# Nanobody edits against a bacterial DinB-like protein

The starting design was a 124-residue nanobody that found no reliable placement on its target, a bacterial DinB-like domain-containing protein. All structures and effects on binding described here were computed, not measured.

Target: MSILGSKLDELNTTVAHLIDVYRALPDPDVPVYELWSAKDVLVHLTFWHESFARNLDDLVNGRKPSPLKGRLIDLNQGGVDAMAHLSLADVLGRFEAAHAIIQANIFNPTLTLIPYKKGSRDYTPEEHLDIVNAHINEHLRDVRKALKR

Starting nanobody: QVQLQESGGGLVQAGESLRLSCAASGGTSSIVKMGWFRQAPGKEREFVASIKWSSGSTYAMDFVKGRFTISRDNSKNTLYLQMNSLKPEDTAVYYCAARSRDFSDRYSDFGVYWGQGTQVTVSS

Structure prediction before any mutation:
Amino acid sequence: MSILGSKLDELNTTVAHLIDVYRALPDPDVPVYELWSAKDVLVHLTFWHESFARNLDDLVNGRKPSPLKGRLIDLNQGGVDAMAHLSLADVLGRFEAAHAIIQANIFNPTLTLIPYKKGSRDYTPEEHLDIVNAHINEHLRDVRKALKR
Amino acid sequence: QVQLQESGGGLVQAGESLRLSCAASGGTSSIVKMGWFRQAPGKEREFVASIKWSSGSTYAMDFVKGRFTISRDNSKNTLYLQMNSLKPEDTAVYYCAARSRDFSDRYSDFGVYWGQGTQVTVSS
């Protein structure tokens, strides 16, 4: 198993757990963070997952990627606002579609460095998978904690 | 920066009503959601109810459903909590909170501003 393959397996396990929790979610409006519901958390994760998938798809098809631009605070809130009208099922479907694009492209041998957002450095595929896995795990842990209350 | 000022707390008898207010000022165009939390002595702060600022959609915890109503007046940038059928277990400091687009630049920081709190005491 390659290092990249091992890191994708870790991420796939994390994603499977996230999907299972959200498919069984009794109330998408349960608060997870102060004034952020479980649905808001999934929207936030989906927004960044779609950005990663889009940048990968552009790179492997020889297109110039368009990483997200602006301050993190504005991007995070803007992502949540943009999907606020969608159902939980629709948001989850978008997350799954983005994840499939990541799985299809992450092993492409033409990949070297992948942009994250304007103003940050670019990262290797291995680094991106670690960042995304840690981000999802952090939120998944907090969602599970909120559901046990 | 968003600043929040609660009012309307006090001492009441079980079964009575109170209406809490929270006036928001500074940076109020950035507010996306507001809510009420409470903290009883020796307990952790707990979520009570919230309202999406632009749409008016509300969410309230089961322990207050039917008794507490959250509302807002956008023209006055004011959040309300109408508390009916108060019980001694509702005794707590009640805090107003606002989620705003102008929080820190870390994605895990959700940009919540807090008021100073208003005491509600319900005697039997």
């Amino acid at each position: 198993m390659s290092i990249l393959g091992s890191k994708l397996d870790e991420l796939n396990t994390t994603v499977a757990h996230l999907i299972d929790v959200y498919r069984a979610l009794p109330d998408p409006d349960v608060p997870v963070y102060e004034l952020w519901s479980a649905k808001d958390v999934l929207v936030h994760l989906t927004f960044w997952h779609e950005s990663f998938a889009r940048n990968l798809d552009d790179l492997v098809n020889g297109r110039k990627p368009s990483p997200l631009k602006g301050r993190l605070i504005d991007l995070n809130q803007g992502g949540v606002d943009a999907m606020a009208h969608l159902s939980l099922a629709d948001v989850l479907g978008r997350f799954e579609a983005a994840h499939a694009i990541i799985q299809a492209n992450i092993f492409n041998p033409t990949l070297t460095l992948i942009p994250y957002k304007k103003g940050s450095r670019d990262y290797t595929p291995e680094e991106h998978l670690d960042i995304v896995n840690a981000h999802i795990n952090e939120h998944l842990r907090d969602v599970r904690k909120a559901l046990k209350r | 920066q968003v600043q929040l000022q609660e009012s309307g707390g006090g001492l009441v008898q079980a079964g009575e009503s109170l209406r809490l207010s929270c006036a928001a000022s500074g940076g109020t165009s950035s507010i996306v959601k507001m809510g009420w939390f409470r903290q009883a002595p020796g307990k952790e702060r707990e979520f009570v109810a919230s309202i999406k600022w632009s749409s008016g959609s509300t969410y309230a915890m089961d322990f207050v459903k039917g008794r507490f109503t959250i509302s807002r007046d956008n023209s006055k940038n004011t959040l309300y909590l109408q508390m009916n059928s108060l019980k001694p277990e509702d005794t707590a400091v009640y805090y107003c909170a606002a989620r705003s687009r102008d929080f820190s630049d870390r994605y895990s920081d959700f940009g919540v501003y807090w008021g100073q709190g208003t005491q509600v005491t319900v005697s039997s």

Residues are numbered sequentially along each chain, not by an antibody scheme. Each mutant was built on and compared with the baseline, the best design at that point.

## Tyr59 to Lys, Tyr107 to Trp

Changing Tyr59 in CDR2 to Lys and Tyr107 in CDR3 to Trp was predicted to diminish binding. Neither design had a dependable pose, so contacts could not explain the loss.

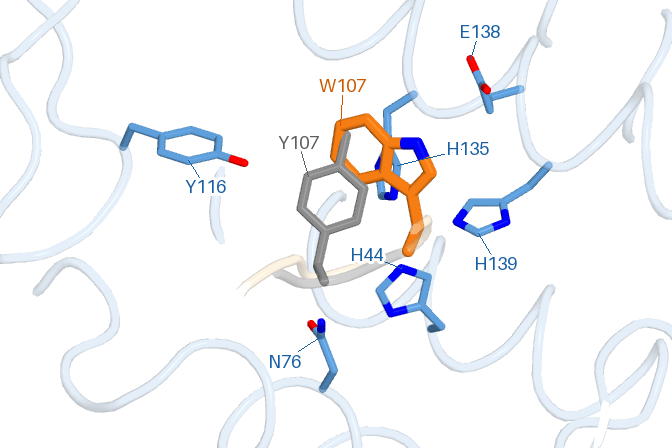
Tyr107 to Trp, with the old side chain gray, the new one orange and target residues, including His44, His135 and His139, blue. The close-ups each come from a single predicted structure, whose polar contacts are dashed; some don't hold up in repeat predictions, and the text doesn't count them.

## Val32 to Ala

With Val32 in CDR1 trimmed to Ala, the modelled interaction got weaker. The edit removed hydrophobic bulk, but placement remained too uncertain to say why that mattered.

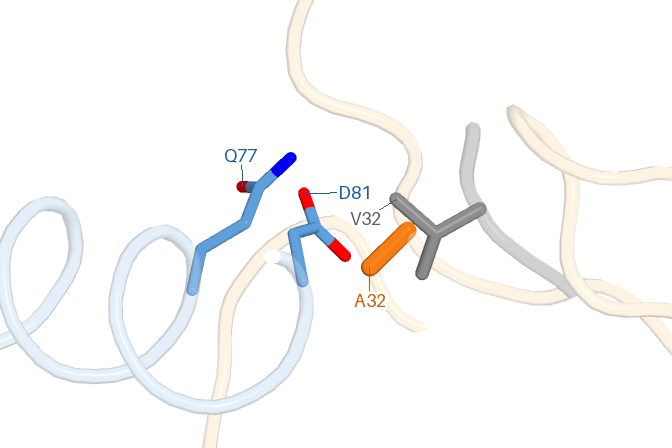
Val32 to Ala, with target Gln77 and Asp81.

## Ser50 to Gly

Replacing Ser50 in CDR2 with Gly also diminished predicted binding. Glycine allows more backbone freedom, and no settled pose emerged with it.

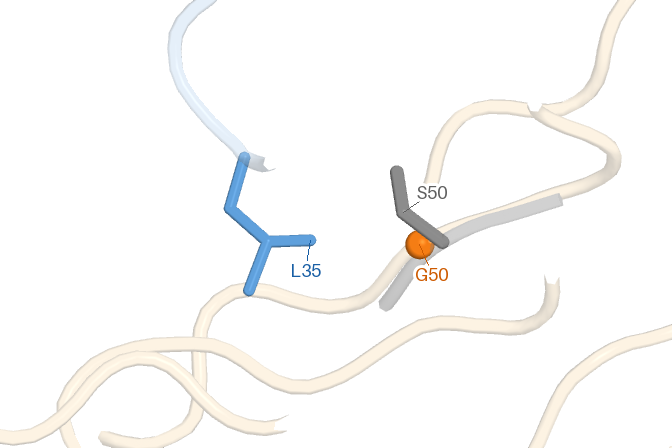
Ser50 to Gly, with target Leu35.

## Tyr59 to Trp, Ala97 to Val, Phe103 to Met

This mutant combined Tyr59 to Trp with two CDR3 edits, Ala97 to Val and Phe103 to Met, and its modelled interaction was weaker. Reshuffling these hydrophobic side chains left the pose unresolved, and no single edit could be blamed.

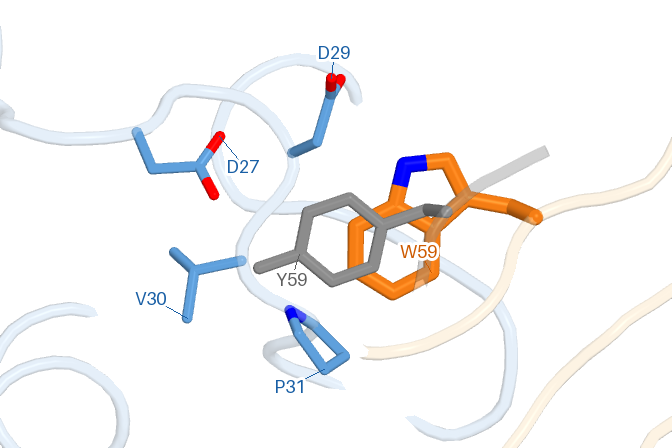
Tyr59 to Trp, with target Asp27, Asp29, Val30 and Pro31.

## Phe103 to Tyr

Changing Phe103 to Tyr left predicted binding about the same. The added hydroxyl did not anchor the nanobody on its own, and the starting design remained the baseline.

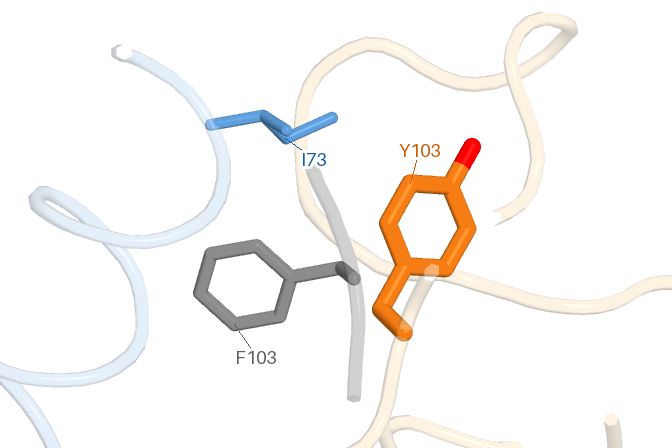
Phe103 to Tyr in superposed designs, with target Ile73.

## Ala97 to Gly, Asp102 to Pro

Together, Ala97 to Gly and Asp102 to Pro in CDR3 were predicted to boost binding. A credible pose appeared, with Gly97 grazing target Leu35 and Pro102 brushing target Arg71 and Asp74. Such light contacts suggest an effect on loop shape, though removing a negative charge near Asp74 may also have helped. Both edits entered the baseline.

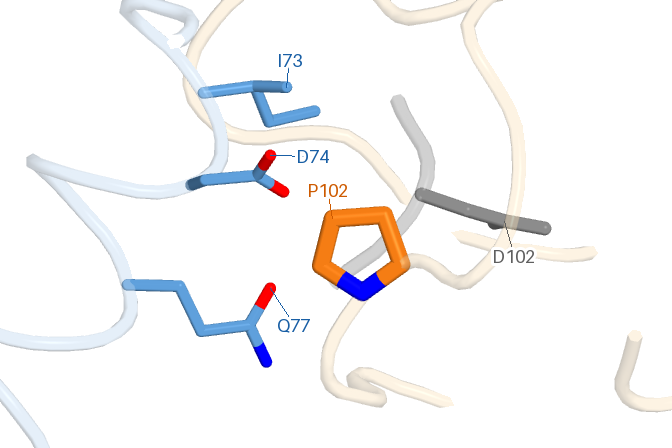
Asp102 to Pro, with target Ile73, Asp74 and Gln77.

## Gly97 to Ala, Asp109 to Glu

Returning Gly97 to Ala while lengthening Asp109 in CDR3 to Glu made the modelled interaction much weaker. The original residues had only skimmed target Leu35 and Ile73, respectively, yet the pose became unreliable. Those contacts did not account for so large a loss.

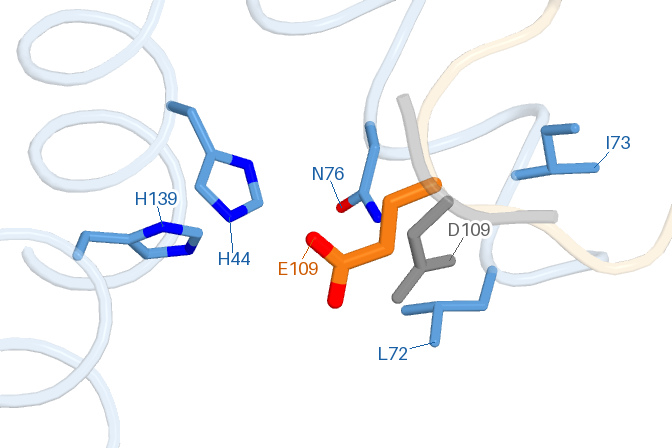
Asp109 to Glu, with target His44, Ile73, Asn76 and His139.

## Phe103 to Tyr, Tyr107 to Arg, Asp109 to Glu

The combination of Phe103 to Tyr, Tyr107 to Arg and Asp109 to Glu was predicted to boost binding greatly. Phe103 had lacked a consistent partner, whereas Tyr103 lay against target Asp74 and Gln77 and hydrogen-bonded to Asp81, while its backbone bonded to Arg71. Arg107 gained a glancing contact with target Glu34, and Glu109 stayed marginally in touch with Ile73.

Tyr103 made the most visible difference, but the mutant did not isolate it. All three edits were carried forward.

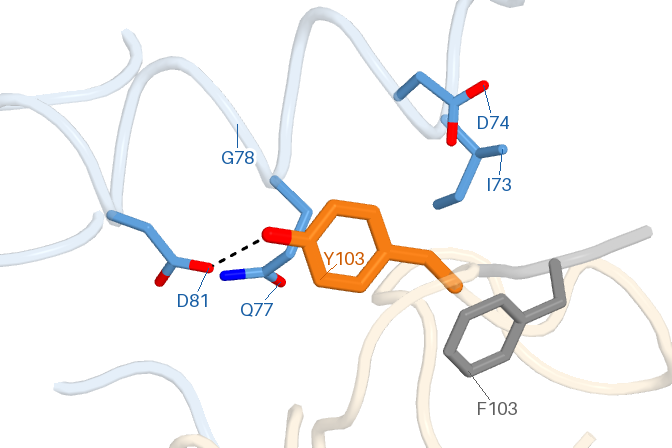
Phe103 to Tyr in superposed designs, with target Ile73, Asp74, Gln77 and Asp81.

## Arg106 to Ser

The modelled interaction got stronger when Arg106 in CDR3 became Ser. Arginine had no lasting contact, and serine only grazed target Ile73. Nearby, binder Ser104 gained packing and a hydrogen bond with target Arg71, and Tyr103 shifted its packing from target Asp74 to Ile73. Binder Val32 lost contact with target Asp81. The smaller side chain may have let the loop settle, and Ser106 joined the baseline.

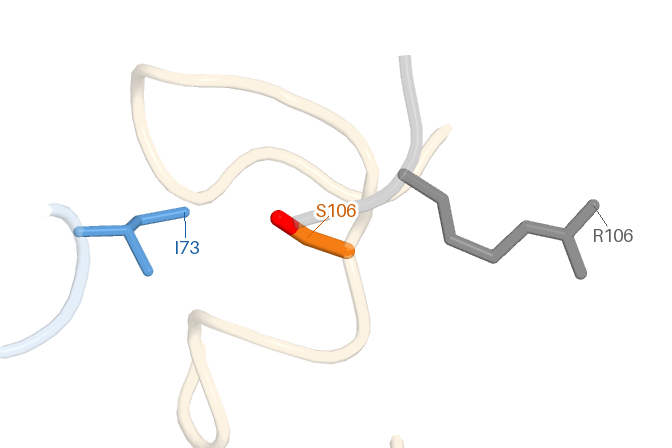
Arg106 to Ser in superposed designs, with target Ile73.

## Phe110 to Lys

Swapping Phe110 in CDR3 for Lys sharply diminished predicted binding. Phenylalanine had rested against target Tyr33, Glu34 and Trp36, with a backbone hydrogen bond to Gln77. Lysine kept only the Tyr33 and Trp36 packing, probably a poor substitute for a ring among aromatics. Binder Ser108 and Val112 also let go of target Glu34, and Tyr103 stopped packing against Asp81. A new salt bridge from binder Lys33 to target Asp40 did not compensate.

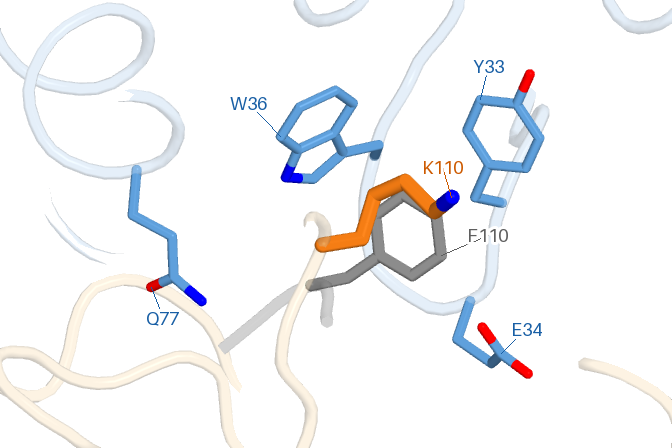
Phe110 to Lys, with target Tyr33, Glu34, Trp36 and Gln77.

## Gly111 to Gln

With Gly111 in CDR3 changed to Gln, the modelled interaction became far weaker. Glycine had lightly touched target Ile73 and Gln77. Glutamine packed against Ile73 and bonded to Trp36 through its own backbone, and binder Lys33 and Arg101 also gained contacts. However, Tyr103 lost its hold on target Asp81, and binder Met61 left target Pro31. The added side chain seems to have displaced more valuable contacts than it created.

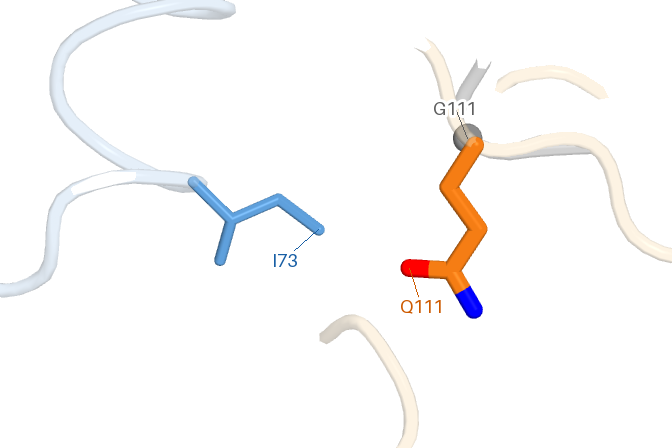
Gly111 to Gln in superposed designs, with target Ile73.

## Tyr59 to Gln, Phe110 to Leu

Pairing Tyr59 to Gln with Phe110 to Leu was predicted to diminish binding greatly. Tyr59 had covered target Asp29, Val30 and Pro31, while Phe110 lay beside Tyr33 and Trp36. With both rings gone, no trustworthy pose remained. Lost packing at either site could have been responsible.

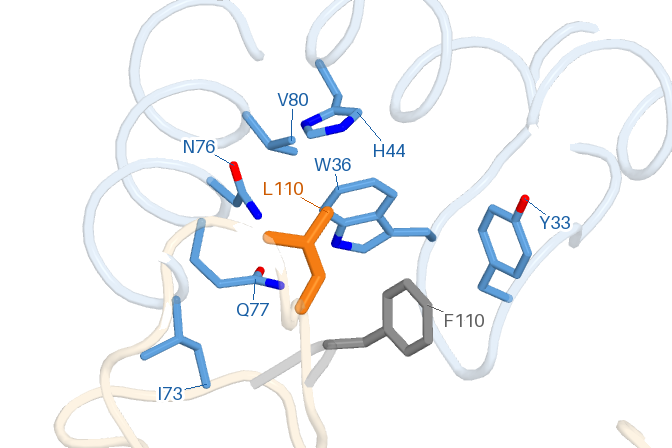
Phe110 to Leu in superposed designs, with target Tyr33, Trp36, Ile73 and Gln77.

## Gly97 to Ala, Tyr103 to Phe

Reverting both Gly97 to Ala and Tyr103 to Phe left a much weaker modelled interaction. Ala97 still brushed target Leu35, but Phe103 held only Ile73, losing Gln77 and Asp81. Binder Ser104 and Ser108 lost their hydrogen bonds to target Arg71 and Glu34, and new contacts from binder Lys33, Arg101 and Glu109 did not offset this. The missing hydroxyl is a plausible cause, although Ala97 may have contributed.

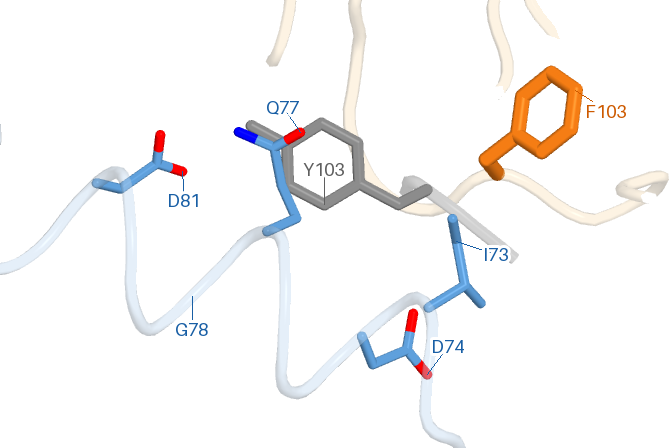
Tyr103 to Phe, with target Ile73, Gln77 and Asp81.

## Tyr103 to Leu

On its own, Tyr103 to Leu caused a large drop in predicted binding. Leucine still packed against target Ile73 and Gln77, and its backbone bonded to Arg71, but it lost Asp81. Binder Ser104 and Met61 also lost their partners, despite gains at Arg101, Glu109 and Phe110. Hydrophobic packing alone was apparently not enough, since tyrosine adds both reach and a donor for the target's carboxylate.

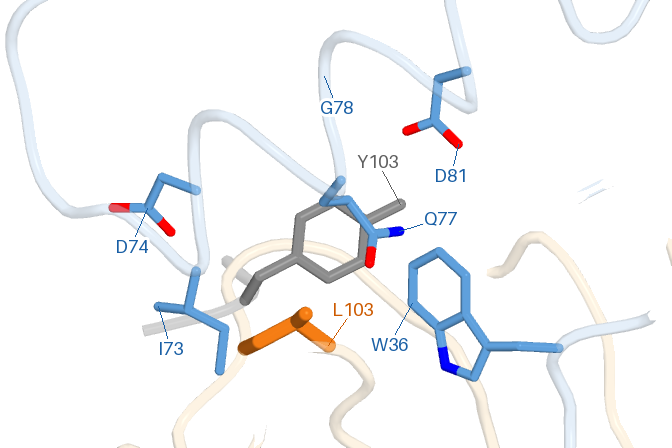
Tyr103 to Leu, with target Ile73, Gln77 and Asp81.

## Tyr59 to Gln, Arg99 to Tyr, Ser108 to Gly

The modelled interaction got far weaker when Tyr59 to Gln accompanied the CDR3 edits Arg99 to Tyr and Ser108 to Gly. Arg99 had formed salt bridges with target Asp40 and Asp81, packed against Leu35 and Trp36, and hydrogen-bonded to the Leu35 backbone. Ser108 had bonded to target Glu34. The mutant had no secure pose. Losing the positive charge probably hurt, but its share could not be separated from the other edits.

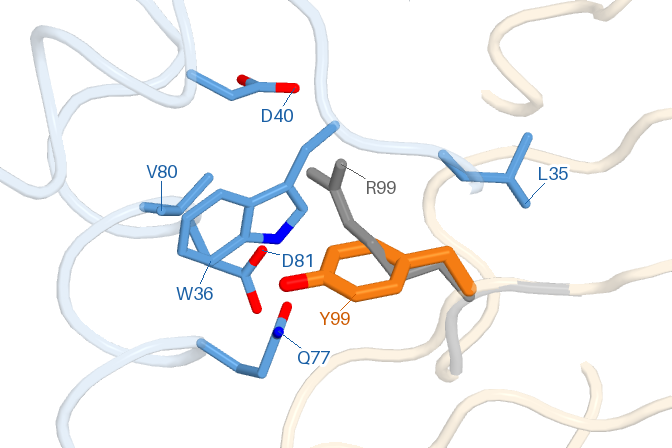
Arg99 to Tyr in superposed designs, with target Leu35, Trp36, Asp40 and Asp81.

## Ser104 to Glu, Phe110 to Ile

Changing Ser104 in CDR3 to Glu and Phe110 to Ile was predicted to diminish binding severely. Ser104 had hydrogen-bonded to target Arg71. Glutamate could in principle pair with that arginine, but the pose became uncertain. Its greater length, the loss of the Phe110 ring, or both may have been the cause.

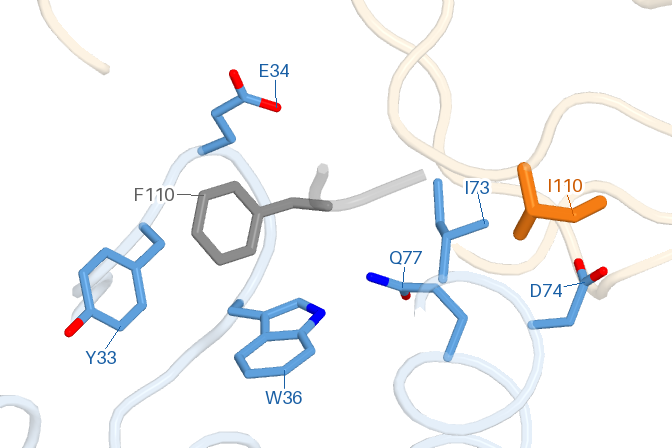
Ser104 to Glu's companion edit, Phe110 to Ile, in superposed designs, with target Tyr33, Glu34 and Trp36.

## What the target wants from a binder

The best design was the baseline established by Arg106 to Ser, which also carried Gly97, Pro102, Tyr103, Arg107 and Glu109. It had a well-defined pose and far stronger predicted binding than the start.

Final nanobody: QVQLQESGGGLVQAGESLRLSCAASGGTSSIVKMGWFRQAPGKEREFVASIKWSSGSTYAMDFVKGRFTISRDNSKNTLYLQMNSLKPEDTAVYYCGARSRPYSDSRSEFGVYWGQGTQVTVSS

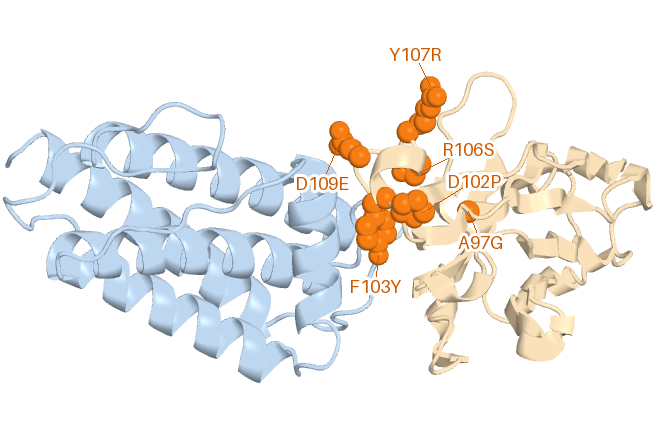
The final complex, with the target pale blue, the binder pale orange and side chains that differ from the start as orange spheres.

The predictions favor a binder that spans the target's loop from Asp29 to Trp36 and its helical face from Ile73 to Asp81. The clearest preferences were binder Tyr103, which packed against that helix and hydrogen-bonded to Asp81; Phe110, whose ring met target Tyr33 and Trp36; and Gly111, where having no side chain seemed to preserve the fit.

The site is acidic, and the model paired it with positive charges: binder Arg99 with target Asp40 and Asp81, Arg101 with Asp81, Lys52 with Asp29, and framework Arg45 with Glu34. Binder Tyr59, Phe47 and Met61 covered target Pro31, while Phe37, Val112 and Trp114 packed around Glu34. The small hydroxyl side chains of Ser104 and Ser108 bonded to target Arg71 and Glu34. None of these positions was tested alone.

The predictions also favor Ser over Arg at binder position 106, and keeping Gly97 with Pro102, though those two were never varied singly. They argue against losing the tyrosine at 103 or the ring at 110, adding bulk at 111, and trading established contacts for new peripheral ones.